Engineer: The target is a monooxygenase from Pseudonocardiaceae: MTTHPPETDHADAALVGPIMQSGEMAELVAAAIAEDNPGSEVHLRDEGSYIHIHTRGRCRLTRSTLAELAGRPVRIGDVEPQMAFFAGHIITTTDEIVWHTKQGAARPTPKEG

The starting binder is a 123-residue nanobody: EVQLLESGGGEVQPGGSLRLSCAASGFTLDDDSMSWYRQAPGKQREWVSTITHHGFTFYAESVKGRFTISRDNAKNTLYLQMSSLRAEDTAVYYCARLLGGHINLLNGDPDVWGQGTLVTVKP

Predicted structure:
């Protein structure tokens, strides 16, 4: 488990997800993330050449949603060439990418009451 | 000159449906991202939905699953199909253009607005 050194800023460290090169893939990824993270606000910041696509604590992107929205087969490996950076820790499989905080933004005490 | 003209608003019972239309002139609709916003009396205008120029759609959480944005490029017209309407959907609905064709969803600053069409959901 690898942590990024500047993750000590709680506001920045709580937002996780890709930074995509602008274009059709970035739009597809943003739409898919909106579907794959129900109940989570998707923070989109368009900086011209790059678009930041982040959610709080955990951000999931699935191959099945990408393919459904694109109307064609899409592989996780088709996304990565357009992903210039990302925030958080990344887990990649053939079926999904997940970005997450180290602790998942979990509070130490919430479960109990 | 660029213009957006909304229509299709009206009165409806809770649970009812309406389709809003937004006729665009002075530009080709699919060159830009297009959005719907709404403003209830005494409230700030809020984003409802966007369709990007590549055709991807986005929705505010409060309307997801109930509203569908679409466009007809041959008619140069944007639509918002609203279903399962609730009292809190009562508002003036505006269509708007987001210049540049990039994703500029929740933080976009539209450069062209329509005049609005009133949707009233009666109790």
């Amino acid at each position: 488990m690898t942590t990024h050194p500047p993750e000590t800023d709680h506001a920045d460290a709580a937002l996780v997800g890709p930074i995509m090169q602008s274009g059709e893939m970035a739009e597809l990824v943003a739409a898919a993330i909106a579907e794959d993270n129900p109940g989570s606000e998707v923070h989109l910041r368009d900086e011209g050449s790059y678009i930041h696509i982040h959610t709080r604590g955990r951000c999931r992107l699935t191959r099945s949603t990408l393919a459904e929205l694109a109307g064609r087969p899409v592989r996780i490996g088709d996304v990565e060439p357009q992903m210039a950076f990302f925030a958080g820790h990344i887990i990649t499989t053939t079926d999904e990418i997940v970005w997450h905080t180290k602790q998942g933004a979990a509070r130490p005490t919430p479960k109990e009451g | 000159e660029v213009q957006l003209l909304e229509s299709g608003g009206g009165e409806v019972q809770p649970g009812g449906s309406l389709r809003l239309s937004c006729a665009a002139s002075g530009f080709t609709l699919d060159d830009d991202s297009m959005s719907w916003y709404r403003q209830a009396p005494g409230k700030q205008r809020e984003w409802v939905s966007t369709i990007t120029h590549h055709g991807f759609t986005f929705y505010a959480e409060s309307v997801k699953g109930r509203f569908t944005i679409s466009r007809d490029n041959a008619k140069n017209t944007l639509y918002l199909q609203m279903s399962s309407l609730r009292a809190e959907d009562t508002a003036v609905y505006y269509c708007a253009r987001l210049l540049g064709g990039h994703i500029n969803l929740l933080n976009g600053d539209p450069d062209v607005w329509g005049q609005g069409t009133l949707v009233t959901v009666k109790p």

How does it sit on the target?

Analyst: The structures, like every gain or loss in binding, are computational estimates rather than measurements. Numbering runs sequentially along each chain, with no antibody scheme.

In the binder's CDR2 loop, T52 and H54 hydrogen-bond to E27 on a target helix, and H54 also touches target E24. Binder F56 lies across target E24, E27, L28, A31 and L69, while binder F58 covers target A30 and A31. From CDR3, H102 meets target D46, I103 rests against target E27 and I51, and L105 leans on L44 in a target strand.

Engineer: Taking that as the parent sequence, is the H54→R + I103→S mutant a tighter or a looser binder?

Analyst: Looser, by prediction. Arginine replaces the ring that bonds to target E27, and serine removes most of the hydrocarbon lying against target I51. The mutant cannot be placed reliably, so its contacts are unknown, and either replacement could be responsible.

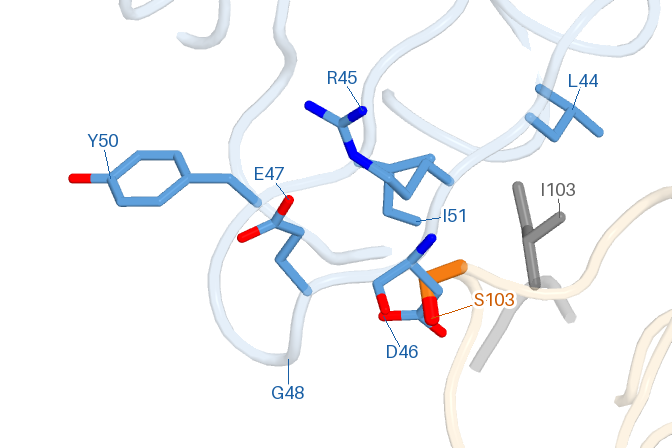
Binder I103→S overlaid on the parent's pose near target L44, D46 and I51, with the old side chain gray, the new one orange and target residues blue. Dashes in these pictures mark polar contacts in a single prediction; the text goes by what most predictions agree on, which may be fewer bonds.

Engineer: True or false: F56→T + L106→V makes it a weaker binder.

Analyst: True, it is predicted to be weaker. Binder F56 spreads over the target helix, whereas binder L106 only grazes target V42. Losing the ring seems the likelier cost, but the replacements come together and no dependable bound structure emerges.

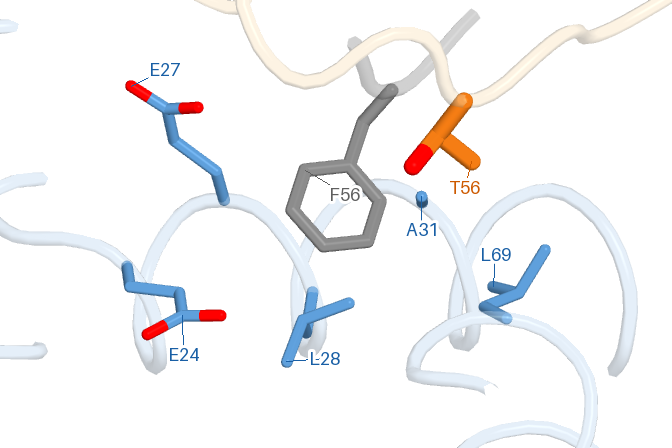
Binder F56→T beside target E24, E27, L28, A31 and L69.

Engineer: Does F56→G make the association less stable?

Analyst: Yes, the modelled association is less stable. Glycine has no side chain to cover target L28, A31 and L69, and it may also make the loop floppier. Both are inferences, since the mutant's placement is uncertain.

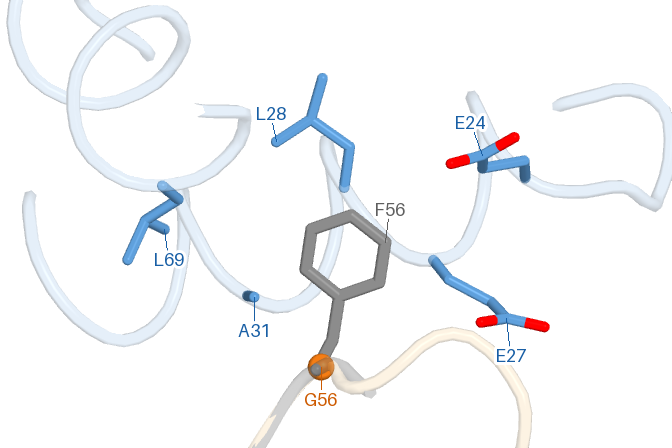
Binder F56→G overlaid on the parent's pose, facing target L28, A31 and L69.

Engineer: Is F56→R tighter or looser than the parent sequence?

Analyst: Looser in the prediction, with no clear docking position. Target E24 and E27 might seem to invite a positive charge, but the phenylalanine also covers nonpolar surface, which a flexible, charged arginine probably suits poorly.

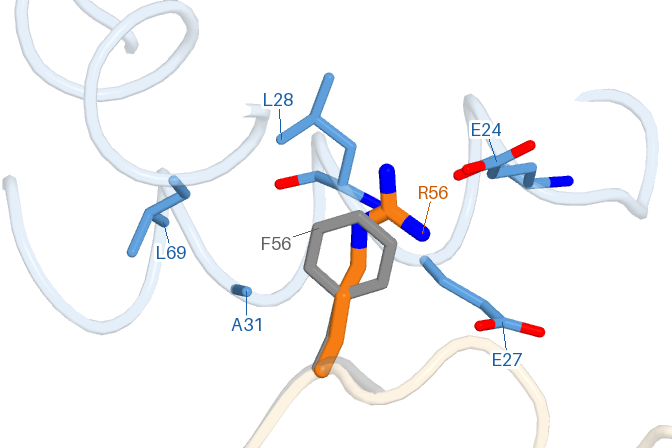
Binder F56→R on the parent's pose, near target E24, E27 and L28.

Engineer: True or false: H54→Y + F56→W weakens binding.

Analyst: True, computed binding weakens. Both rings grow beside target E24 and E27, which could crowd the helix or disrupt the histidine's hydrogen bond. There is no trustworthy geometry to distinguish those possibilities.

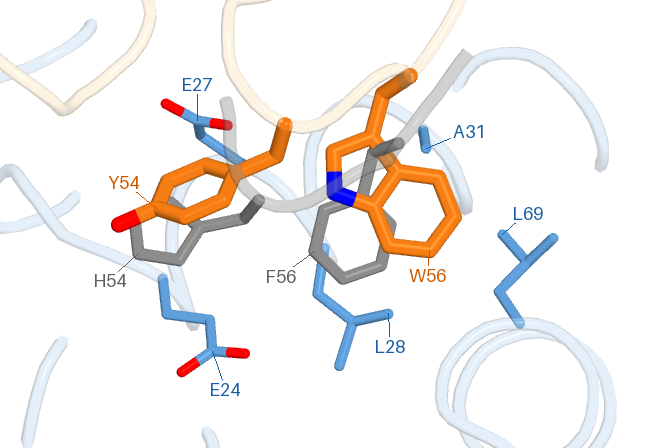
Binder H54→Y + F56→W beside target E24, E27, L28, A31 and L69.

Engineer: Does H54→N alone destabilize the complex?

Analyst: Yes, it is expected to be less stable. Asparagine can donate hydrogen bonds, but it is shorter and lacks the ring that rests on target E24 and E27. Its own contacts are unresolved, though the result suggests that polarity alone is not enough.

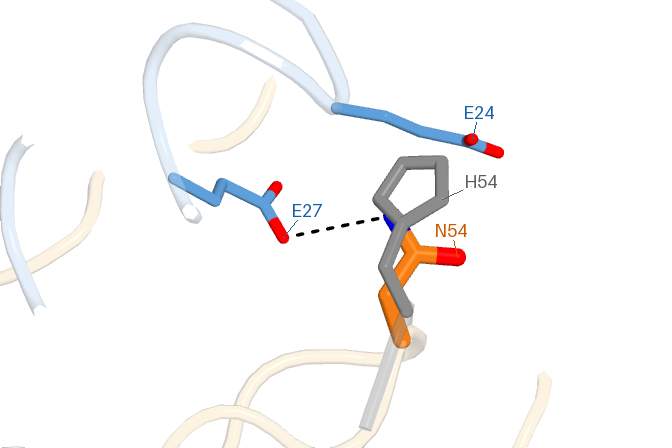
Binder H54→N next to target E24 and E27.

Engineer: Does T52→I give a tighter or a looser binder?

Analyst: A looser one, as modelled, and without a settled pose. Isoleucine keeps threonine's branching but adds bulk and lacks the hydroxyl. That would plausibly deprive target E27 of a hydrogen bond and put hydrocarbon beside its charge.

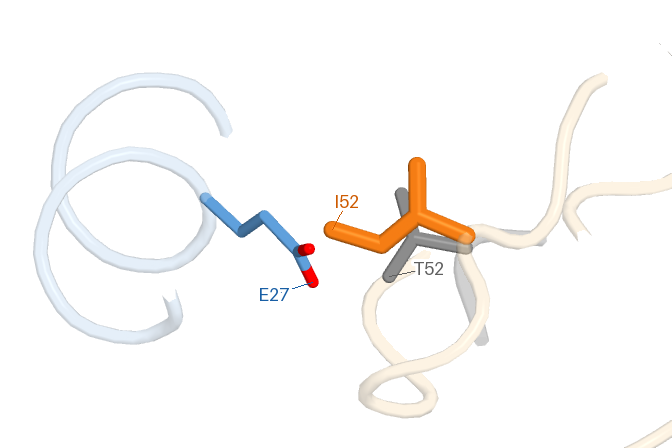
Binder T52→I overlaid on the parent's pose beside target E27.

Engineer: True or false: T52→K makes binding weaker.

Analyst: True, predicted binding is weaker. Lysine could in principle pair with target E27, but no reliable structure shows that. Threonine already reaches the glutamate, so a much longer side chain may overshoot it.

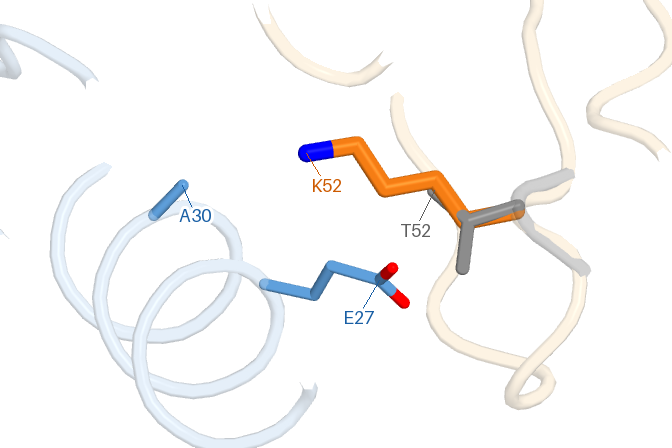
Binder T52→K on the parent's pose, near target E27 and A30.

Engineer: Does I103→R + L106→R make the association less stable?

Analyst: Yes, computed stability falls. Binder I103 offers a nonpolar surface to target I51, and binder L106 brushes target V42. Burying charges there could be costly despite the acidic residues nearby, although the arginines' positions and separate effects are unknown.

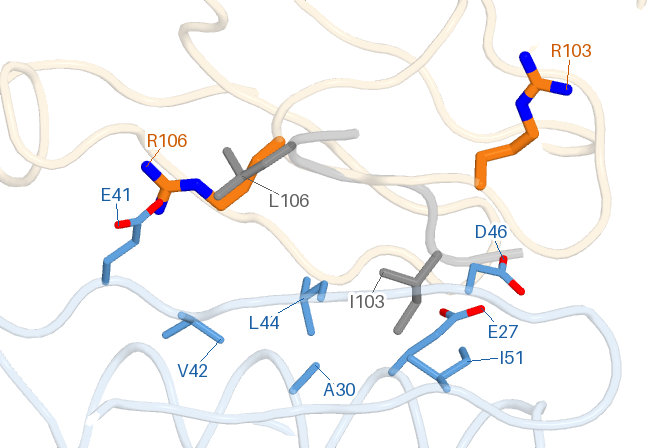
Binder I103→R + L106→R on the parent's pose, among target E27, E41, V42, D46 and I51.

Engineer: Against the parent sequence, is T52→K + L106→A tighter or looser?

Analyst: It is predicted to be looser, and its placement is doubtful. The lysine, which replaces a hydrogen-bond partner of target E27, is already unfavorable alone. This therefore says little about trimming binder L106 near target V42.

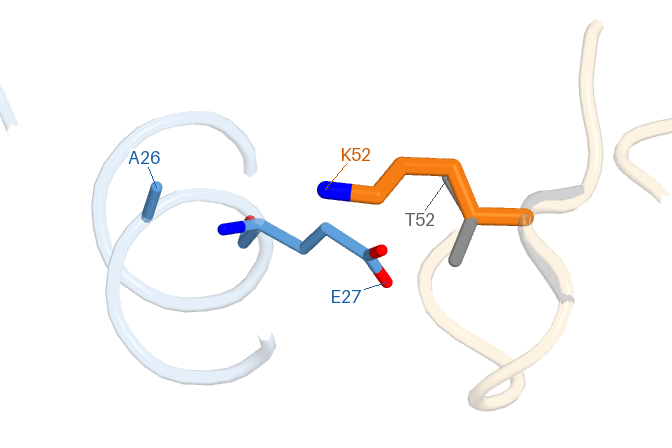
Binder T52→K overlaid on the parent's pose by target A26 and E27.

Engineer: True or false: F58→W + L105→W gives a weaker binder.

Analyst: True, according to the prediction. Binder F58 lies against target A30 and A31, and binder L105 against target L44. Tryptophan may be too bulky at either site, but there is no convincing pose to show where.

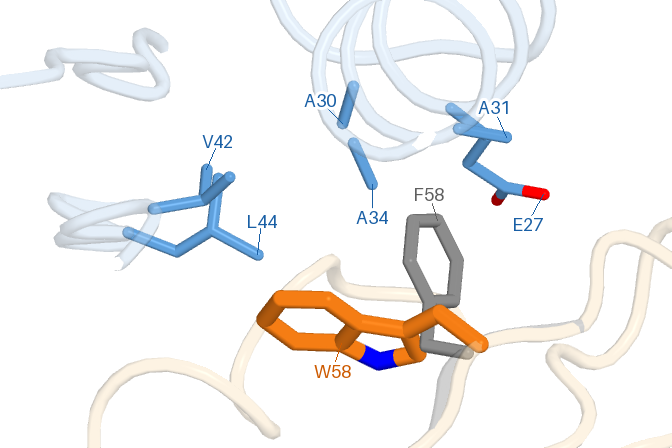
Binder F58→W on the parent's pose, near target A30, A31, A34 and L44.

Engineer: Does T52→H lower the stability of the complex?

Analyst: Yes, modelled stability drops, and the new contacts cannot be assigned. Histidine can donate a hydrogen bond, yet like isoleucine and lysine it is larger than threonine. Together they suggest that the space beside target E27 suits a small polar group.

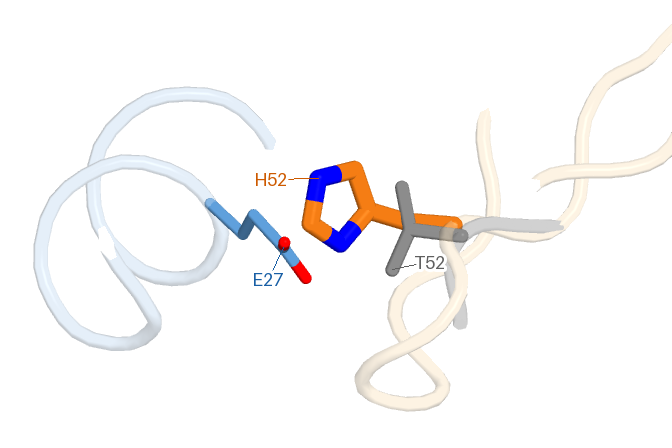
Binder T52→H overlaid on the parent's pose next to target E27.

Engineer: Is the H54→K mutant tighter or looser?

Analyst: Looser, as computed, with no well-defined binding position. A positive charge near target E24 and E27 does not appear to substitute for histidine. Along with the asparagine result, that points to the ring's shape and hydrogen-bond geometry. The starting design remains the parent sequence.

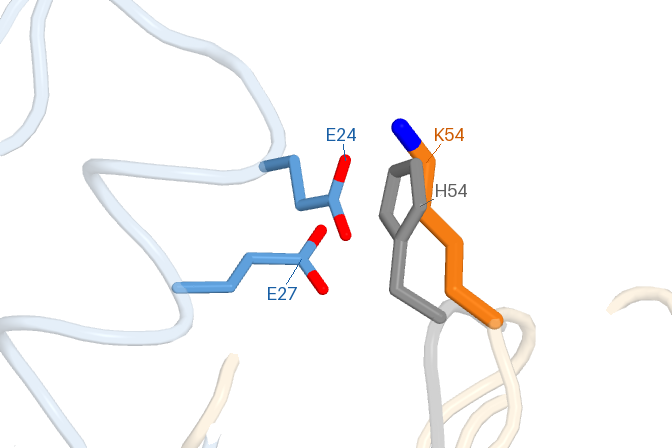
Binder H54→K beside target E24 and E27.

Engineer: True or false: D30→S + D32→Y weakens binding.

Analyst: False, predicted binding strengthens, and this becomes the parent sequence. Neither CDR1 position touches the target consistently, before or after, so contacts do not explain the gain. Removing negative charges might ease repulsion from an acidic target, but neither replacement can be credited alone.

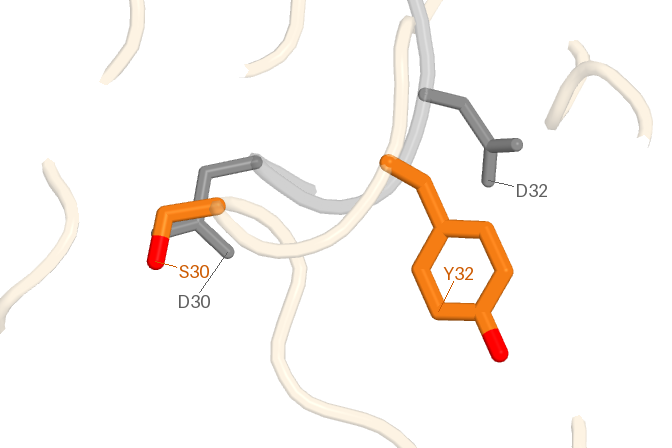
Binder D30→S + D32→Y, with no target residue close enough to draw.

Engineer: Does L106→P make the association less stable?

Analyst: No, the predicted association becomes far more stable, and the proline is carried forward. In the current parent sequence, binder L106 rests on target L44, whereas proline meets target H43. Next door, binder L105 gains a backbone-to-backbone hydrogen bond with target L44, and farther off, binder E61 comes against target G39. Proline restricts the backbone, so it may hold CDR3 in a shape that pairs with the target strand.

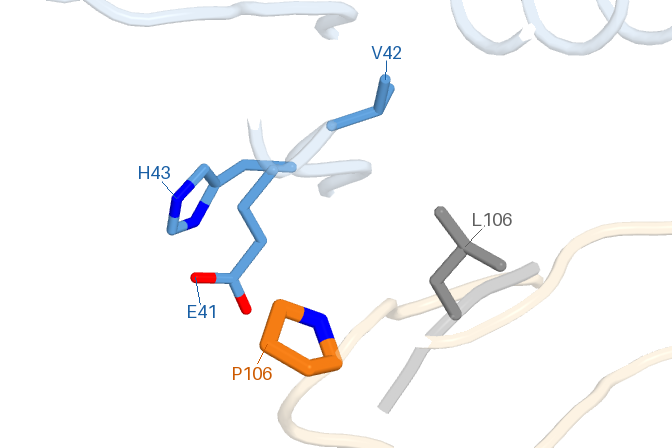
Binder L106→P near target E41, V42 and H43, with the old binder overlaid on the new pose.

Engineer: Relative to that parent sequence, is F56→Y + H102→K tighter or looser?

Analyst: Tighter, by prediction, and both replacements are kept. In this parent, binder F56 touches target E27, L28 and A31. Tyrosine preserves those contacts and also reaches target E24, offering a ring of the same width with a polar tip. Binder K102 lies against target D46 as histidine does, and its more dependable positive charge may suit that aspartate. Either change, or both, could supply the gain.

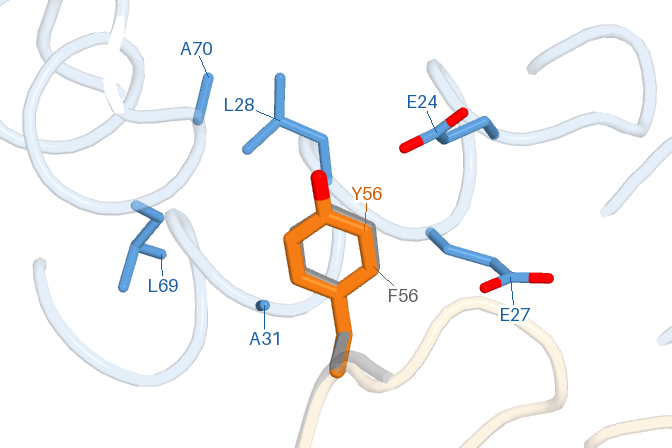
Binder F56→Y among target E24, E27, L28, A31, L69 and A70.

Engineer: True or false: I103→S, alone on this parent sequence, makes a weaker binder.

Analyst: True, it is computed to be far weaker, so isoleucine stays. Here binder I103 nestles against target L44 and I51, and its backbone hydrogen-bonds to target D46. Serine retains only the I51 contact.

The effect spreads: binder Y56 loses target A31, binder F58 loses target L44, and binder K102 loses target D46. New contacts from binder L105 to target E27 and from binder P106 to target L44 do not compensate. The isoleucine seems to be a hydrophobic anchor that helps seat both loops.

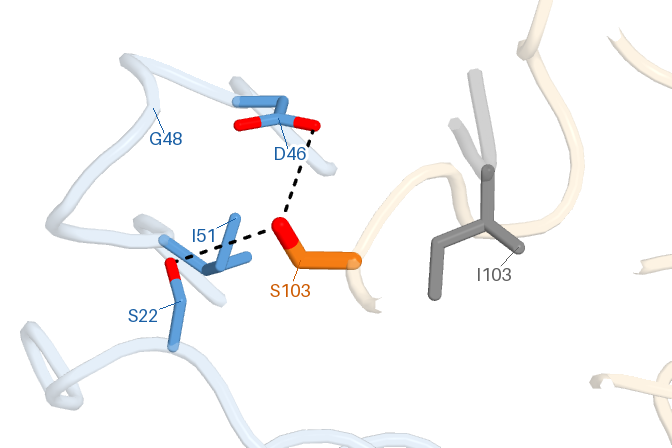
Binder I103→S near target S22, D46, G48 and I51, with the old binder overlaid on the new pose.

Engineer: Does Y56→W make the association less stable?

Analyst: Yes, far less stable in the prediction, so tyrosine stays. It fits against target E24, E27, L28 and A31, while the tryptophan mutant cannot be positioned with confidence. The fused ring is probably too wide, suggesting that this site depends on shape as well as aromatic character.

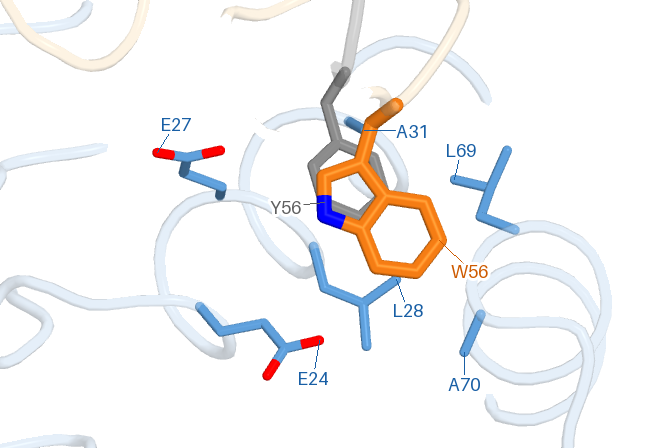
Binder Y56→W among target E24, E27, L28, A31, L69 and A70.

Engineer: Which design ranks best overall?

Analyst: The one carrying D30→S + D32→Y + F56→Y + H102→K + L106→P: EVQLLESGGGEVQPGGSLRLSCAASGFTLSDYSMSWYRQAPGKQREWVSTITHHGYTFYAESVKGRFTISRDNAKNTLYLQMSSLRAEDTAVYYCARLLGGKINLPNGDPDVWGQGTLVTVKP

Its predicted binding is far better than the starting design's, and its interface is modelled with confidence.

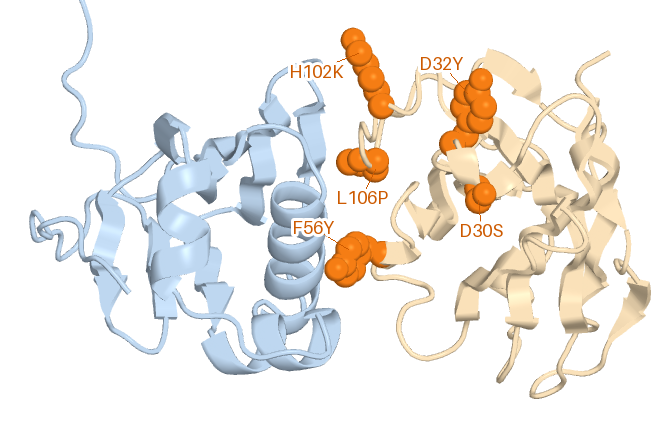
The whole final complex, with the target pale blue, the binder pale orange and side chains that differ from the start as orange spheres.

Engineer: What does this target want from a binder?

Analyst: The predictions favor a close fit to both its helix and the neighboring strand. At the helix, they favor a small hydroxyl-bearing residue at binder position 52 and histidine at 54, both hydrogen-bonded to target E27. Single aromatic rings at binder 56 and 58 cover the patch around target L28, A30 and A31.

Along the strand, they favor hydrophobic binder I103 against target L44 and I51, and proline at binder 106. Hydrogen bonds involving backbone atoms tie binder L105 to target L44, and binder I103 and N104 to target D46. Lysine at binder 102 and a less acidic CDR1 belong to the favored design, though their support comes only from paired replacements.

The changes to avoid, on these predictions, are enlarging binder T52, exchanging H54 for asparagine or lysine, putting glycine, arginine or tryptophan at 56, and shrinking I103 to serine. Although the site is acidic, positive charge is disfavored where it displaces the closely fitted residues around target E27.